A binder for this site on the Bacteroidota ribosomal RNA small subunit methyltransferase E has to settle on a mostly helical surface where lysines, arginines and acidic residues are mixed in with small hydrophobic patches. The chemical problem is where to pair a charge and where to cover the surface with something nonpolar. All structures and outcomes here came from a structure prediction model, and none was tested experimentally.

Target: MQLFYRENFAEVKQLDDTDSKHCIKVLRKNVGDEIWVTDGKGGMYHCRIEDANPKRTGLYILSEEQGFQKAKRRIHLAIAPTKNLDRITYLVEKATEIGISEISFILTSNSERKVVKTDRIERVAISAMKQSLKAYLPKVNEMISINQFLEENTASQRFVCHLSDLSKPLTEHKIESDVCLLVGPEGDFDPSELEMAAKAGFEQVSLGDSRLRTETAGLVGVTLLNLL

Starting binder, an 81-residue minibinder: GISVEDKFFYFDIESDSYLAILDLDEGNDSILVVYLDRDYNIIKKYYSTFEELKLEEESILMVSELEYEKIEEVVEELINQ

The two are predicted to dock like this:
């Protein structure tokens, strides 16, 4: 099954030009054939091809479901991006498959990567949503400083990954419906950054007894928040 | 170089290889078909048309964005000579 994506699909009822060519020319679909489309906002549309136009394929909606497989909680991952962009790309792909709601990239004192192009990350999230047959596209935020992130974050439950005598296993927490997890760079957070996080209501948590690479910590953390 | 309008990348289950379909910007339905092994080496390439393309939807998988980027890197080098 091939899942297509179109923002505002209920109003437009068409595929964009790239997906139209994919559908009509590559997959050789015709009028009367059926496909599935998501709007990325919880809508899952079962459609019939009405106009086999290879630039703007026109669709008739046979049925729809709203809130398709909505996650039981809102999970916001805020992470210091790794130096190798492929590791961040992998994380975003898998976190989208697990079901994150939002991802932010934070600039910390020990950050190895200072710039992230969010248009690429959005393409990764769209591809992952389609591949995993999901209906919710996570929100991808532009990179900002940790200080600004801590000032602007509004999640009701807030965790920061850090191994210390203050940290409690994430598995020992009752996970609320609106949670943010903050994950640091390979060089960890500075003490001043941990102090700012604490003042912003972030509680230190551990993801097991061993040190994890940044993207691993992000994925494990999201997985636990999804499952617990 | 070769001018390409659109690119479509898949993993072909039967051949255990990546498949890249390059829509050539010639206005005549022409494509360049490229197969890559799992290490992203080109193993086969040929010119064709969308009409002649024999591709079954059940035999292909979408590639990840990481795979897409690796395939694209190889293909871009090919089309730029």
């Amino acid at each position: 099954m091939q899942l297509f994506y179109r923002e505002n699909f209920a109003e437009v009822k068409q595929l964009d030009d790239t997906d139209s060519k994919h559908c009509i020319k590559v997959l050789r679909k015709n009028v009367g054939d059926e496909i599935w489309v998501t709007d990325g906002k919880g809508g899952m549309y079962h459609c019939r091809i009405e106009d086999a136009n290879p630039k703007r394929t026109g669709l008739y909606i046979l049925s729809e479901e709203q809130g398709f497989q909505k996650a039981k909680r809102r999970i916001h991952l805020a992470i210091a991006p790794t130096k190798n962009l492929d590791r961040i790309t992998y994380l975003v792909e898998k976190a989208t498959e697990i079901g994150i709601s939002e991802i932010s990239f934070i600039l910390t004192s020990n950050s190895e990567r200072k710039v992230v192009k969010t248009d690429r990350i959005e393409r990764v999230a769209i591809s992952a949503m389609k591949q995993s047959l999901k209906a919710y596209l996570p929100k991808v935020n532009e990179m900002i400083s940790i200080n600004q992130f801590l000032e602007e974050n509004t999640a009701s439950q807030r965790f920061v990954c850090h191994l210390s005598d203050l940290s409690k296993p994430l598995t020992e927490h009752k996970i609320e419906s609106d949670v943010c997890l903050l994950v640091g760079p390979e060089g960890d957070f500075d003490p001043s950054e941990l102090e700012m996080a604490a003042k912003a209501g972030f509680e230190q948590v551990s993801l097991g007894d061993s040190r994890l690479r940044t993207e691993t910590a992000g994925l494990v953390g999201v997985t636990l928040l999804n499952l617990l | 170089g070769i001018s390409v309008e659109d690119k479509f990348f898949y993993f072909d289950i039967e051949s255990d290889s990546y498949l890249a379909i390059l829509d050539l910007d010639e206005g005549n339905d022409s494509i360049l078909v490229v197969y890559l092994d799992r290490d992203y080496n080109i193993i086969k390439k040929y010119y064709s048309t969308f009409e002649e393309l024999k591709l079954e939807e059940e035999s292909i998988l979408m590639v990840s964005e990481l795979e897409y980027e690796k395939i694209e890197e190889v293909v871009e080098e090919l089309i730029n000579q």

The starting binder met the target in two areas. Its first two strands and nearby loops faced target K21, H22, K25 and V26, while its helix and the loop before it faced target D86, Y90, R120, V124 and Q131. Substitutions always refer to the binder, and each mutant was compared with its parent, the best design up to that point.

The first mutant, Y10W with M62S, ranked far worse. On the first strand, Y10 had hydrogen-bonded to target H22 and rested against V26, and the loop residue M62 had lain against target K130 and Q131. The model could not place the mutant reliably. Tryptophan lacks the tyrosine hydroxyl and serine has little of methionine's reach, so either may have mattered. The starting design remained the parent.

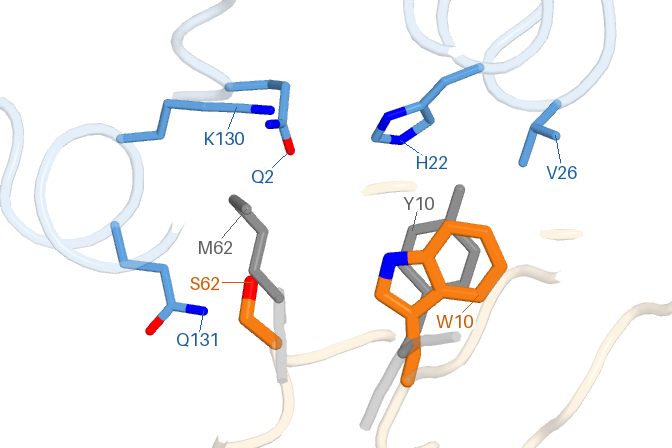
Y10W and M62S near target H22, V26, K130 and Q131, with old side chains in gray, new ones in orange and target residues in blue. Throughout, dashed lines are the polar contacts of just the one model drawn; the text goes by what most predictions agree on, which may be fewer bonds.

E5K with E65R was predicted to bind far more weakly. E5, on the first strand, had formed a salt bridge with target K21, and E65, in the helix, had touched target V124. No dependable binding mode emerged. Both substitutions brought positive charge toward basic parts of the target, making repulsion a plausible cause.

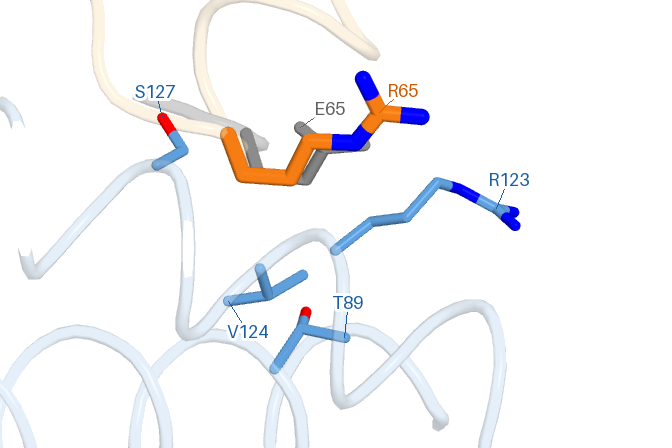
E65R beside target T89, R123, V124 and S127.

F50S with L66N ranked worse. The loop residue F50 had covered target K25 and V26, and the helix residue L66 had sat against target D86 and Y90. This complex was also too uncertain to interpret, but small polar side chains would be expected to cover those surfaces poorly.

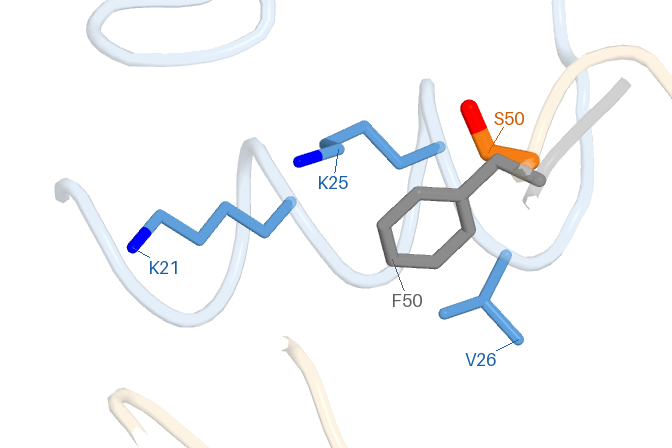
F50S with target K21, K25 and V26.

F50Y with E69F was predicted to bind more tightly. Y50 kept the contacts with target K25 and V26, along with a backbone hydrogen bond to R28, and also reached K21. In the helix, E69 had paired with target R120 but sat near the negative D86. F69 instead lay across target T89, R120 and V124. Arginine has a hydrocarbon stem and a flat end that can both accommodate a ring, so this packing may have been worth more than the salt bridge. Binder D6 also gained a hydrogen bond to target T18. The pair became the parent, with the credit still undivided.

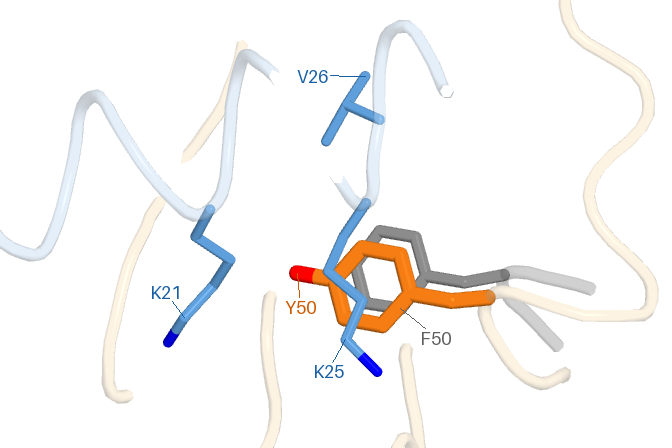
F50Y alongside target K21, K25 and V26.

Next came F8M with E51K, which ranked worse and was dropped. On the first strand, F8 had touched target T18, K21, H22 and V26, whereas M8 reached only K21 and V26. The loop residue 51 went from grazing target R28 to making a backbone hydrogen bond with it, but now carried a positive charge near that arginine. Binder E5 and D6 lost their links to target K21 and T18, respectively, suggesting a less settled strand.

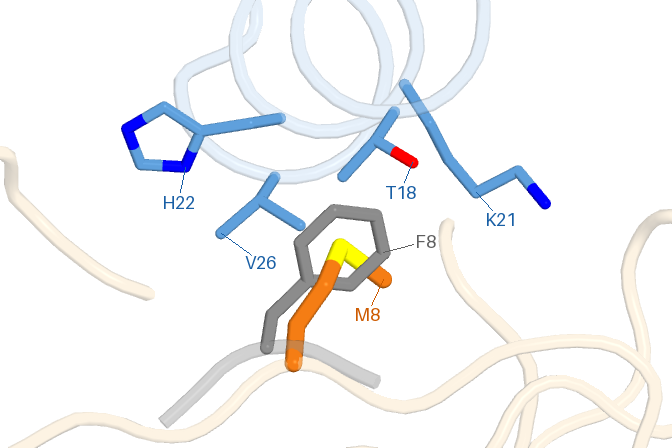
F8M among target T18, K21, H22 and V26.

Weaker binding was predicted for F69I with E72L. I69 only brushed target T89, where the ring had spanned T89, R120 and V124. A turn further along the helix, L72 gave up the salt bridge from E72 to target R123 and found no replacement. Lost coverage and lost charge pairing could both have contributed, and the parent stayed.

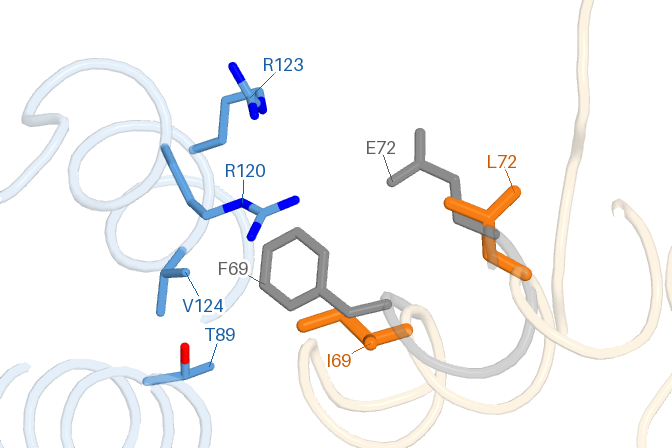
F69I and E72L facing target T89, R120, R123 and V124.

The triple mutant I21T, D29H and M62Q ranked worse. On the second strand, T21 lost the faint contact that I21 had with target V26, and the loop residue H29 lost the salt bridge to target K25. Q62 stayed against target Q131 and added a hydrogen bond to Q2, but that apparently did not make up for the losses, which included binder E5's pairing with target K21. None was kept.

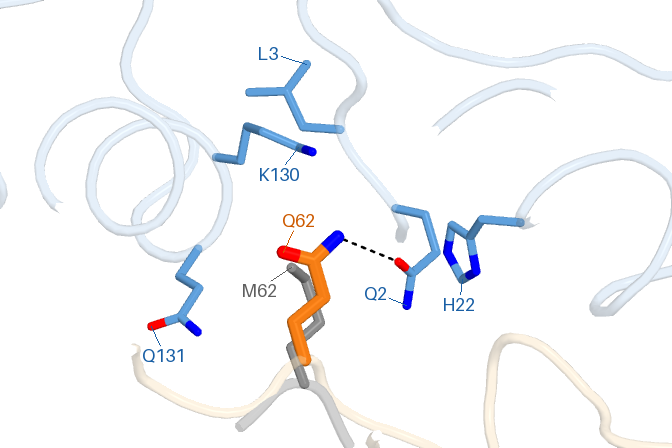
M62Q near target Q2, H22, K130 and Q131.

F8M with E65M was predicted to bind far better. M8 lay against target K21, H22 and V26, no longer reaching T18. E65 had touched target V124 and hydrogen-bonded to S127; M65 gave up that bond and lay along R123, V124 and S127. A flexible, uncharged side chain can cover a valine without the cost of stripping water from a carboxylate. Since F8M had also appeared in a mutant that ranked worse, E65M seemed the likelier source of the gain. Both passed into the new parent.

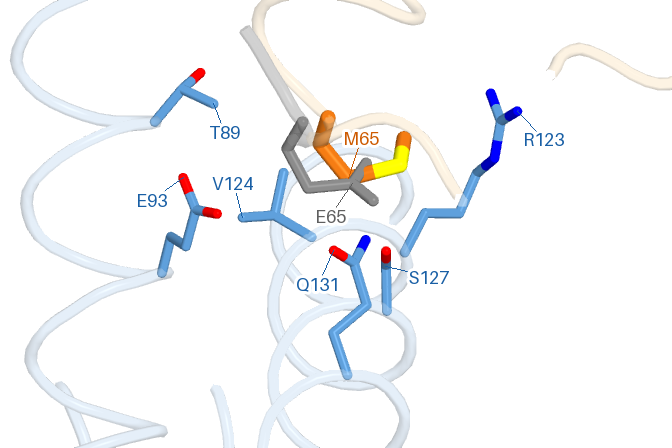
E65M with target T89, E93, R123, V124, S127 and Q131.

L61R with M62E left the ranking about the same. In the loop before the helix, position 61 made no lasting target contact as either residue, and E62 lay against target Q131 as methionine had. That contact seemed not to need a hydrophobic side chain. The parent was retained.

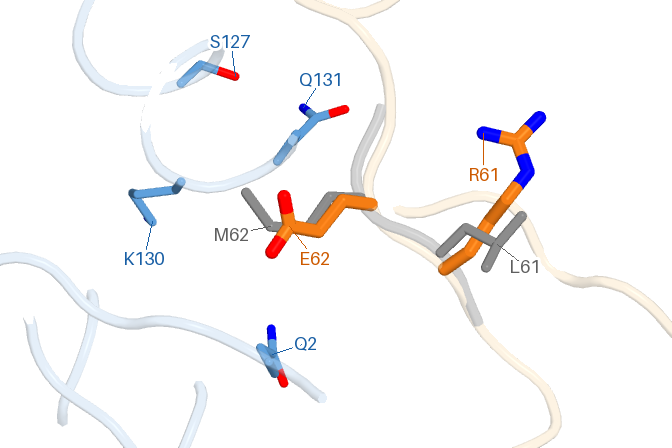
M62E and L61R near target Q2, S127, K130 and Q131.

Combining Y40F, I43L and L61R gave a mutant that ranked better. None of these positions, two in loops and 43 on the fourth strand, held a persistent target contact before or after. Elsewhere, binder Y50 regained a contact with target V26, and binder L53 lost a backbone hydrogen bond to R28. The contacts did not explain the improvement, though an effect on the binder's own fold was possible. All three were carried forward.

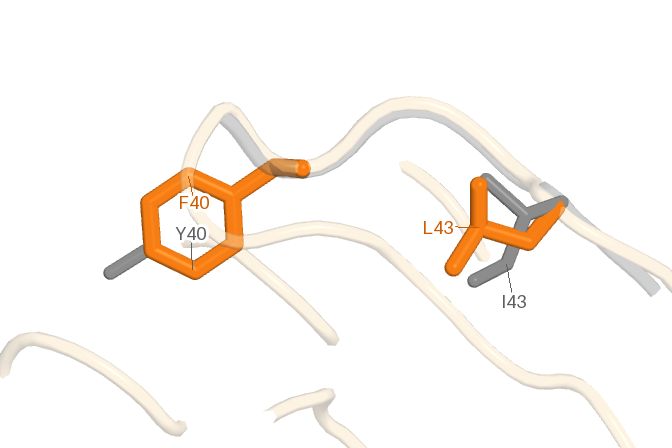
Y40F and I43L, with no target residue near enough to be drawn.

For Y50F with F69E, the prediction was much weaker binding. F50 touched target K21 and K25, where Y50 had touched K25 and V26. E69 recovered its salt bridge with target R120, but sat near D86 again and gave up the ring's coverage of T89 and V124. Undoing this earlier pair confirmed its predicted value without separating its members.

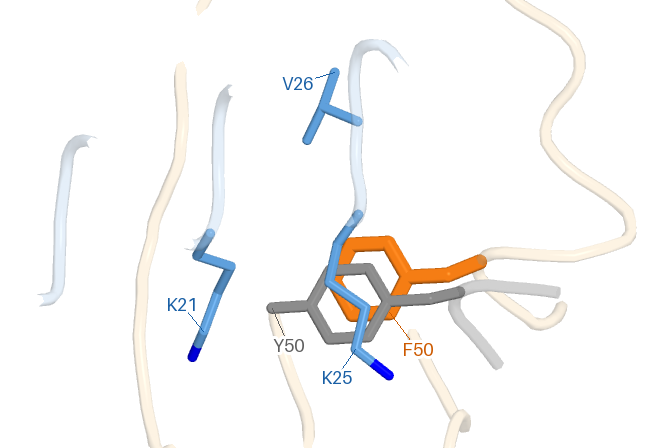
Y50F beside target K21, K25 and V26.

E57W, S64T and M65W together ranked far worse. The loop residue E57 had touched target L27 and paired with K29, S64 had just skimmed target E93 and Q131, and M65 had covered target R123, V124 and S127. The model found no convincing arrangement for the mutant. The lost salt bridge or a poor fit of the rigid tryptophan at 65 could have been responsible.

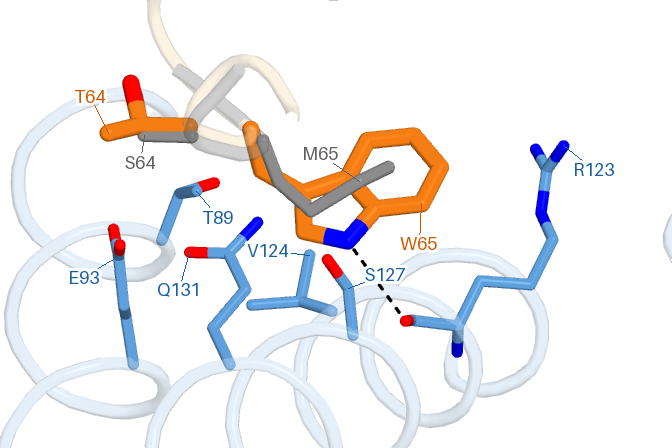
M65W and S64T with target T89, E93, R123, V124, S127 and Q131.

D6H, Y10T and M62S made a mutant predicted to bind far worse. D6, although near the acidic target D17, had hydrogen-bonded to T18 and paired with K21. Y10 had engaged target H22 and V26, and M62 had touched Q131. With the mutant's placement unreliable, no single cause could be identified, but histidine removed the negative charge and threonine was probably too short to replace tyrosine.

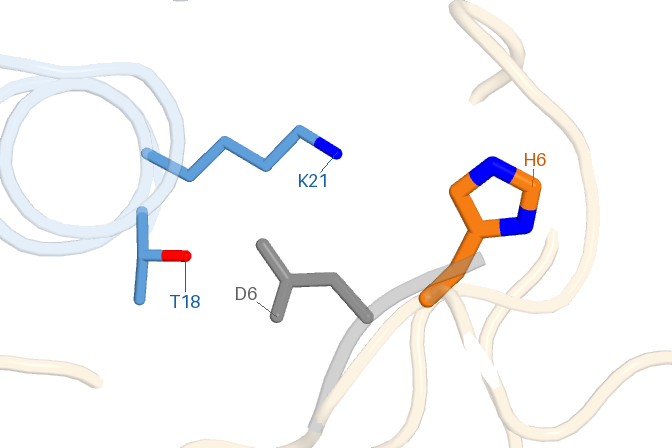
D6H near target T18 and K21, with the mutant laid onto the parent's pose.

M8F with I13E ranked about level with the parent, which stayed. F8 added target T18 to the K21, H22 and V26 contacts of methionine, and the loop residue 13 stayed off the target in both forms. This suggested that the earlier large gain owed little to F8M.

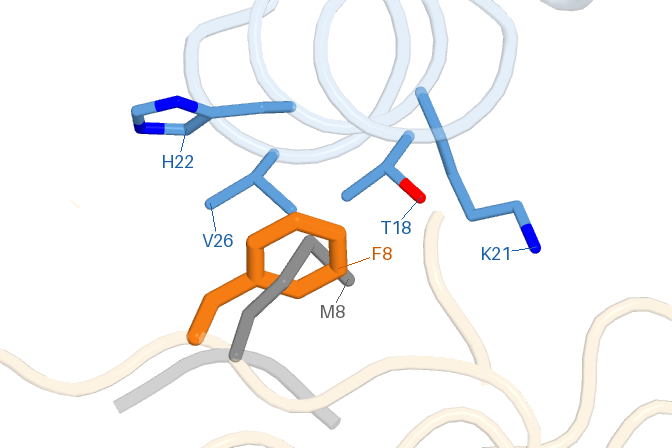
M8F against target T18, K21, H22 and V26.

Predicted binding was also essentially unchanged by M8L with Y68F, and neither was adopted. L8 retained only target K21, while the helix residue 68 grazed target R123 with or without its hydroxyl. Position 8 appeared forgiving among these hydrophobic residues, even when its footprint shrank.

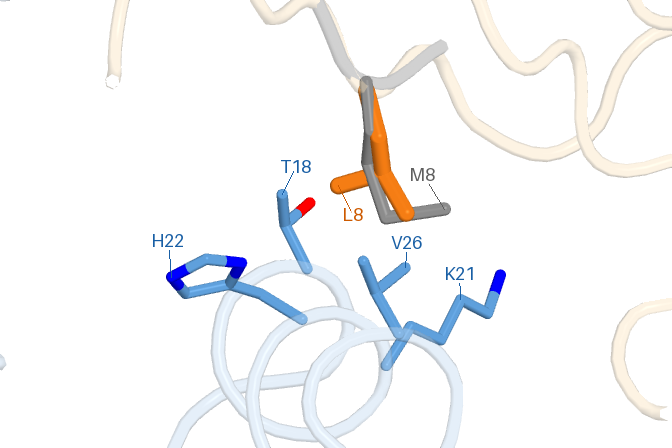
M8L with target T18, K21, H22 and V26.

E26T with F69D ranked far below the parent. Binder position 26, in a loop, had no regular contact with the target either way. D69 behaved like glutamate there, pairing with target R120 while sitting close to D86, and binder E5 lost its salt bridge with target K21. With the companion substitution off the interface, this strengthened the inference that position 69 was better served by a ring than an acid.

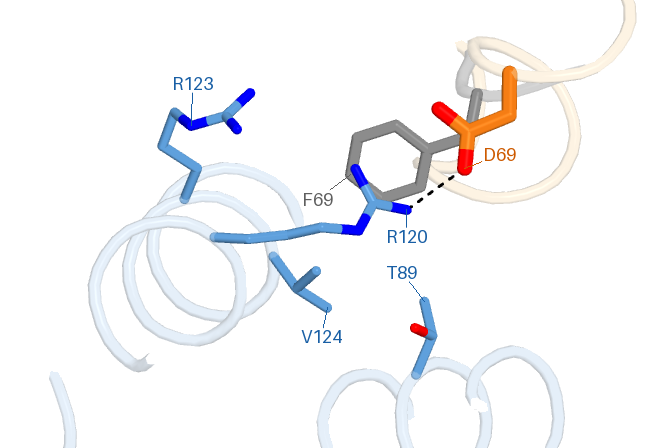
F69D facing target T89, R120, R123 and V124.

K54E with M65E was predicted to bind much more weakly. The loop residue K54 had been near the similarly charged target R28, and E54 removed that pairing without making a contact of its own. E65 touched the same target R123, V124 and S127 as methionine, while binder E5 again lost target K21. The unchanged neighbors at 65 suggested that the chemistry of the side chain mattered more than contact alone, although K54E could not be cleared of a role.

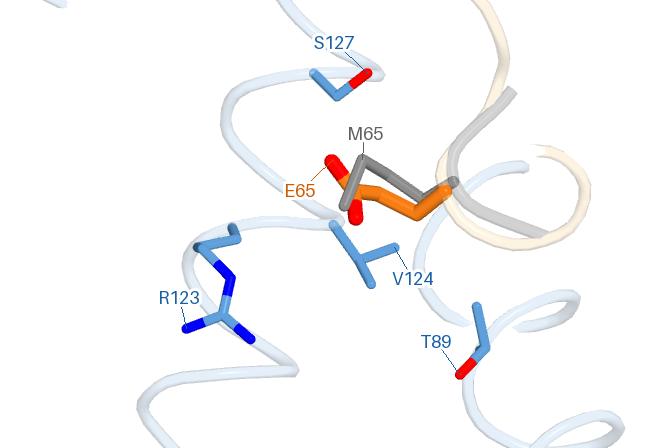
M65E beside target T89, R123, V124 and S127.

M8F with F69Y ranked about the same as the parent and did not replace it. F8 again extended to target T18, and Y69 covered target T89, R120 and V124 just as phenylalanine had. The site apparently had room for the hydroxyl but gained nothing evident from it.

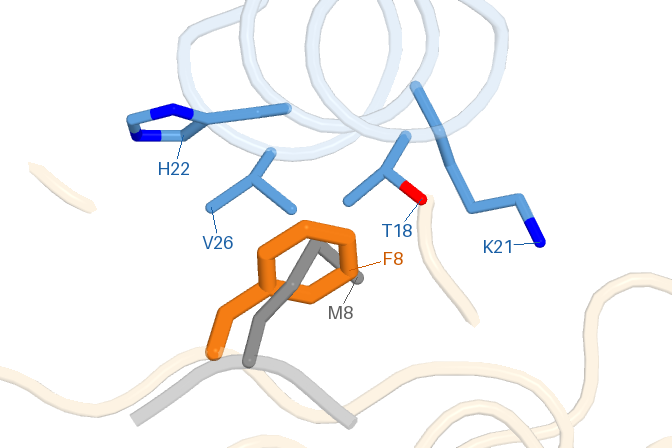
M8F among target T18, K21, H22 and V26.

The best design overall was therefore the parent carrying F8M, Y40F, I43L, Y50 from F50Y, L61R, E65M and E69F. It ranked far better than the start, and its interface was modelled with confidence.

Final binder: GISVEDKMFYFDIESDSYLAILDLDEGNDSILVVYLDRDFNILKKYYSTYEELKLEEESIRMVSMLEYFKIEEVVEELINQ

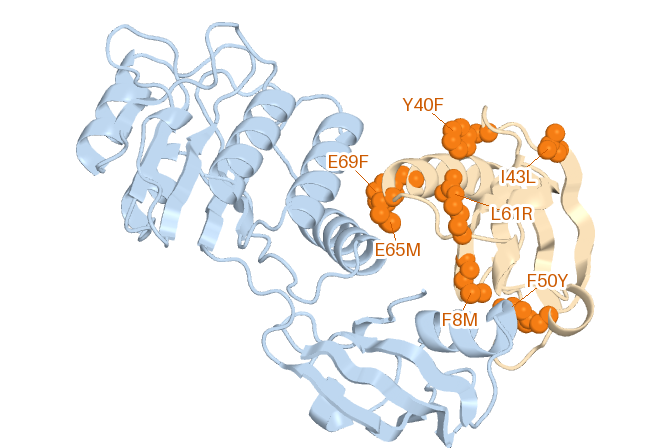
The whole final complex, with the target in pale blue, the binder in pale orange and side chains that differ from the start as orange spheres.

For this target, the predictions favor a binder helix that covers the patch around target T89, R120, R123 and V124 with uncharged side chains: methionine at 65 and phenylalanine or tyrosine at 69, with L66 against target D86 and Y90. At the other patch, they favor keeping Y10 on target H22 and V26, a ring at 50 over K25, and methionine, phenylalanine or leucine at 8. Charged residues fit around these contacts, with binder E5, D6 and D23 meeting target K21, D29 meeting K25, E57 meeting K29, and K70 meeting D86.

Because substitutions were always tested in combination, these preferences remain inferences. The predictions argue most consistently against acids at 65 or 69, however inviting the nearby arginines look. They also give reason to be wary of arginine or tryptophan at 65, small polar residues at 10, 50 or 66, and removing the acids that pair with the target's lysines.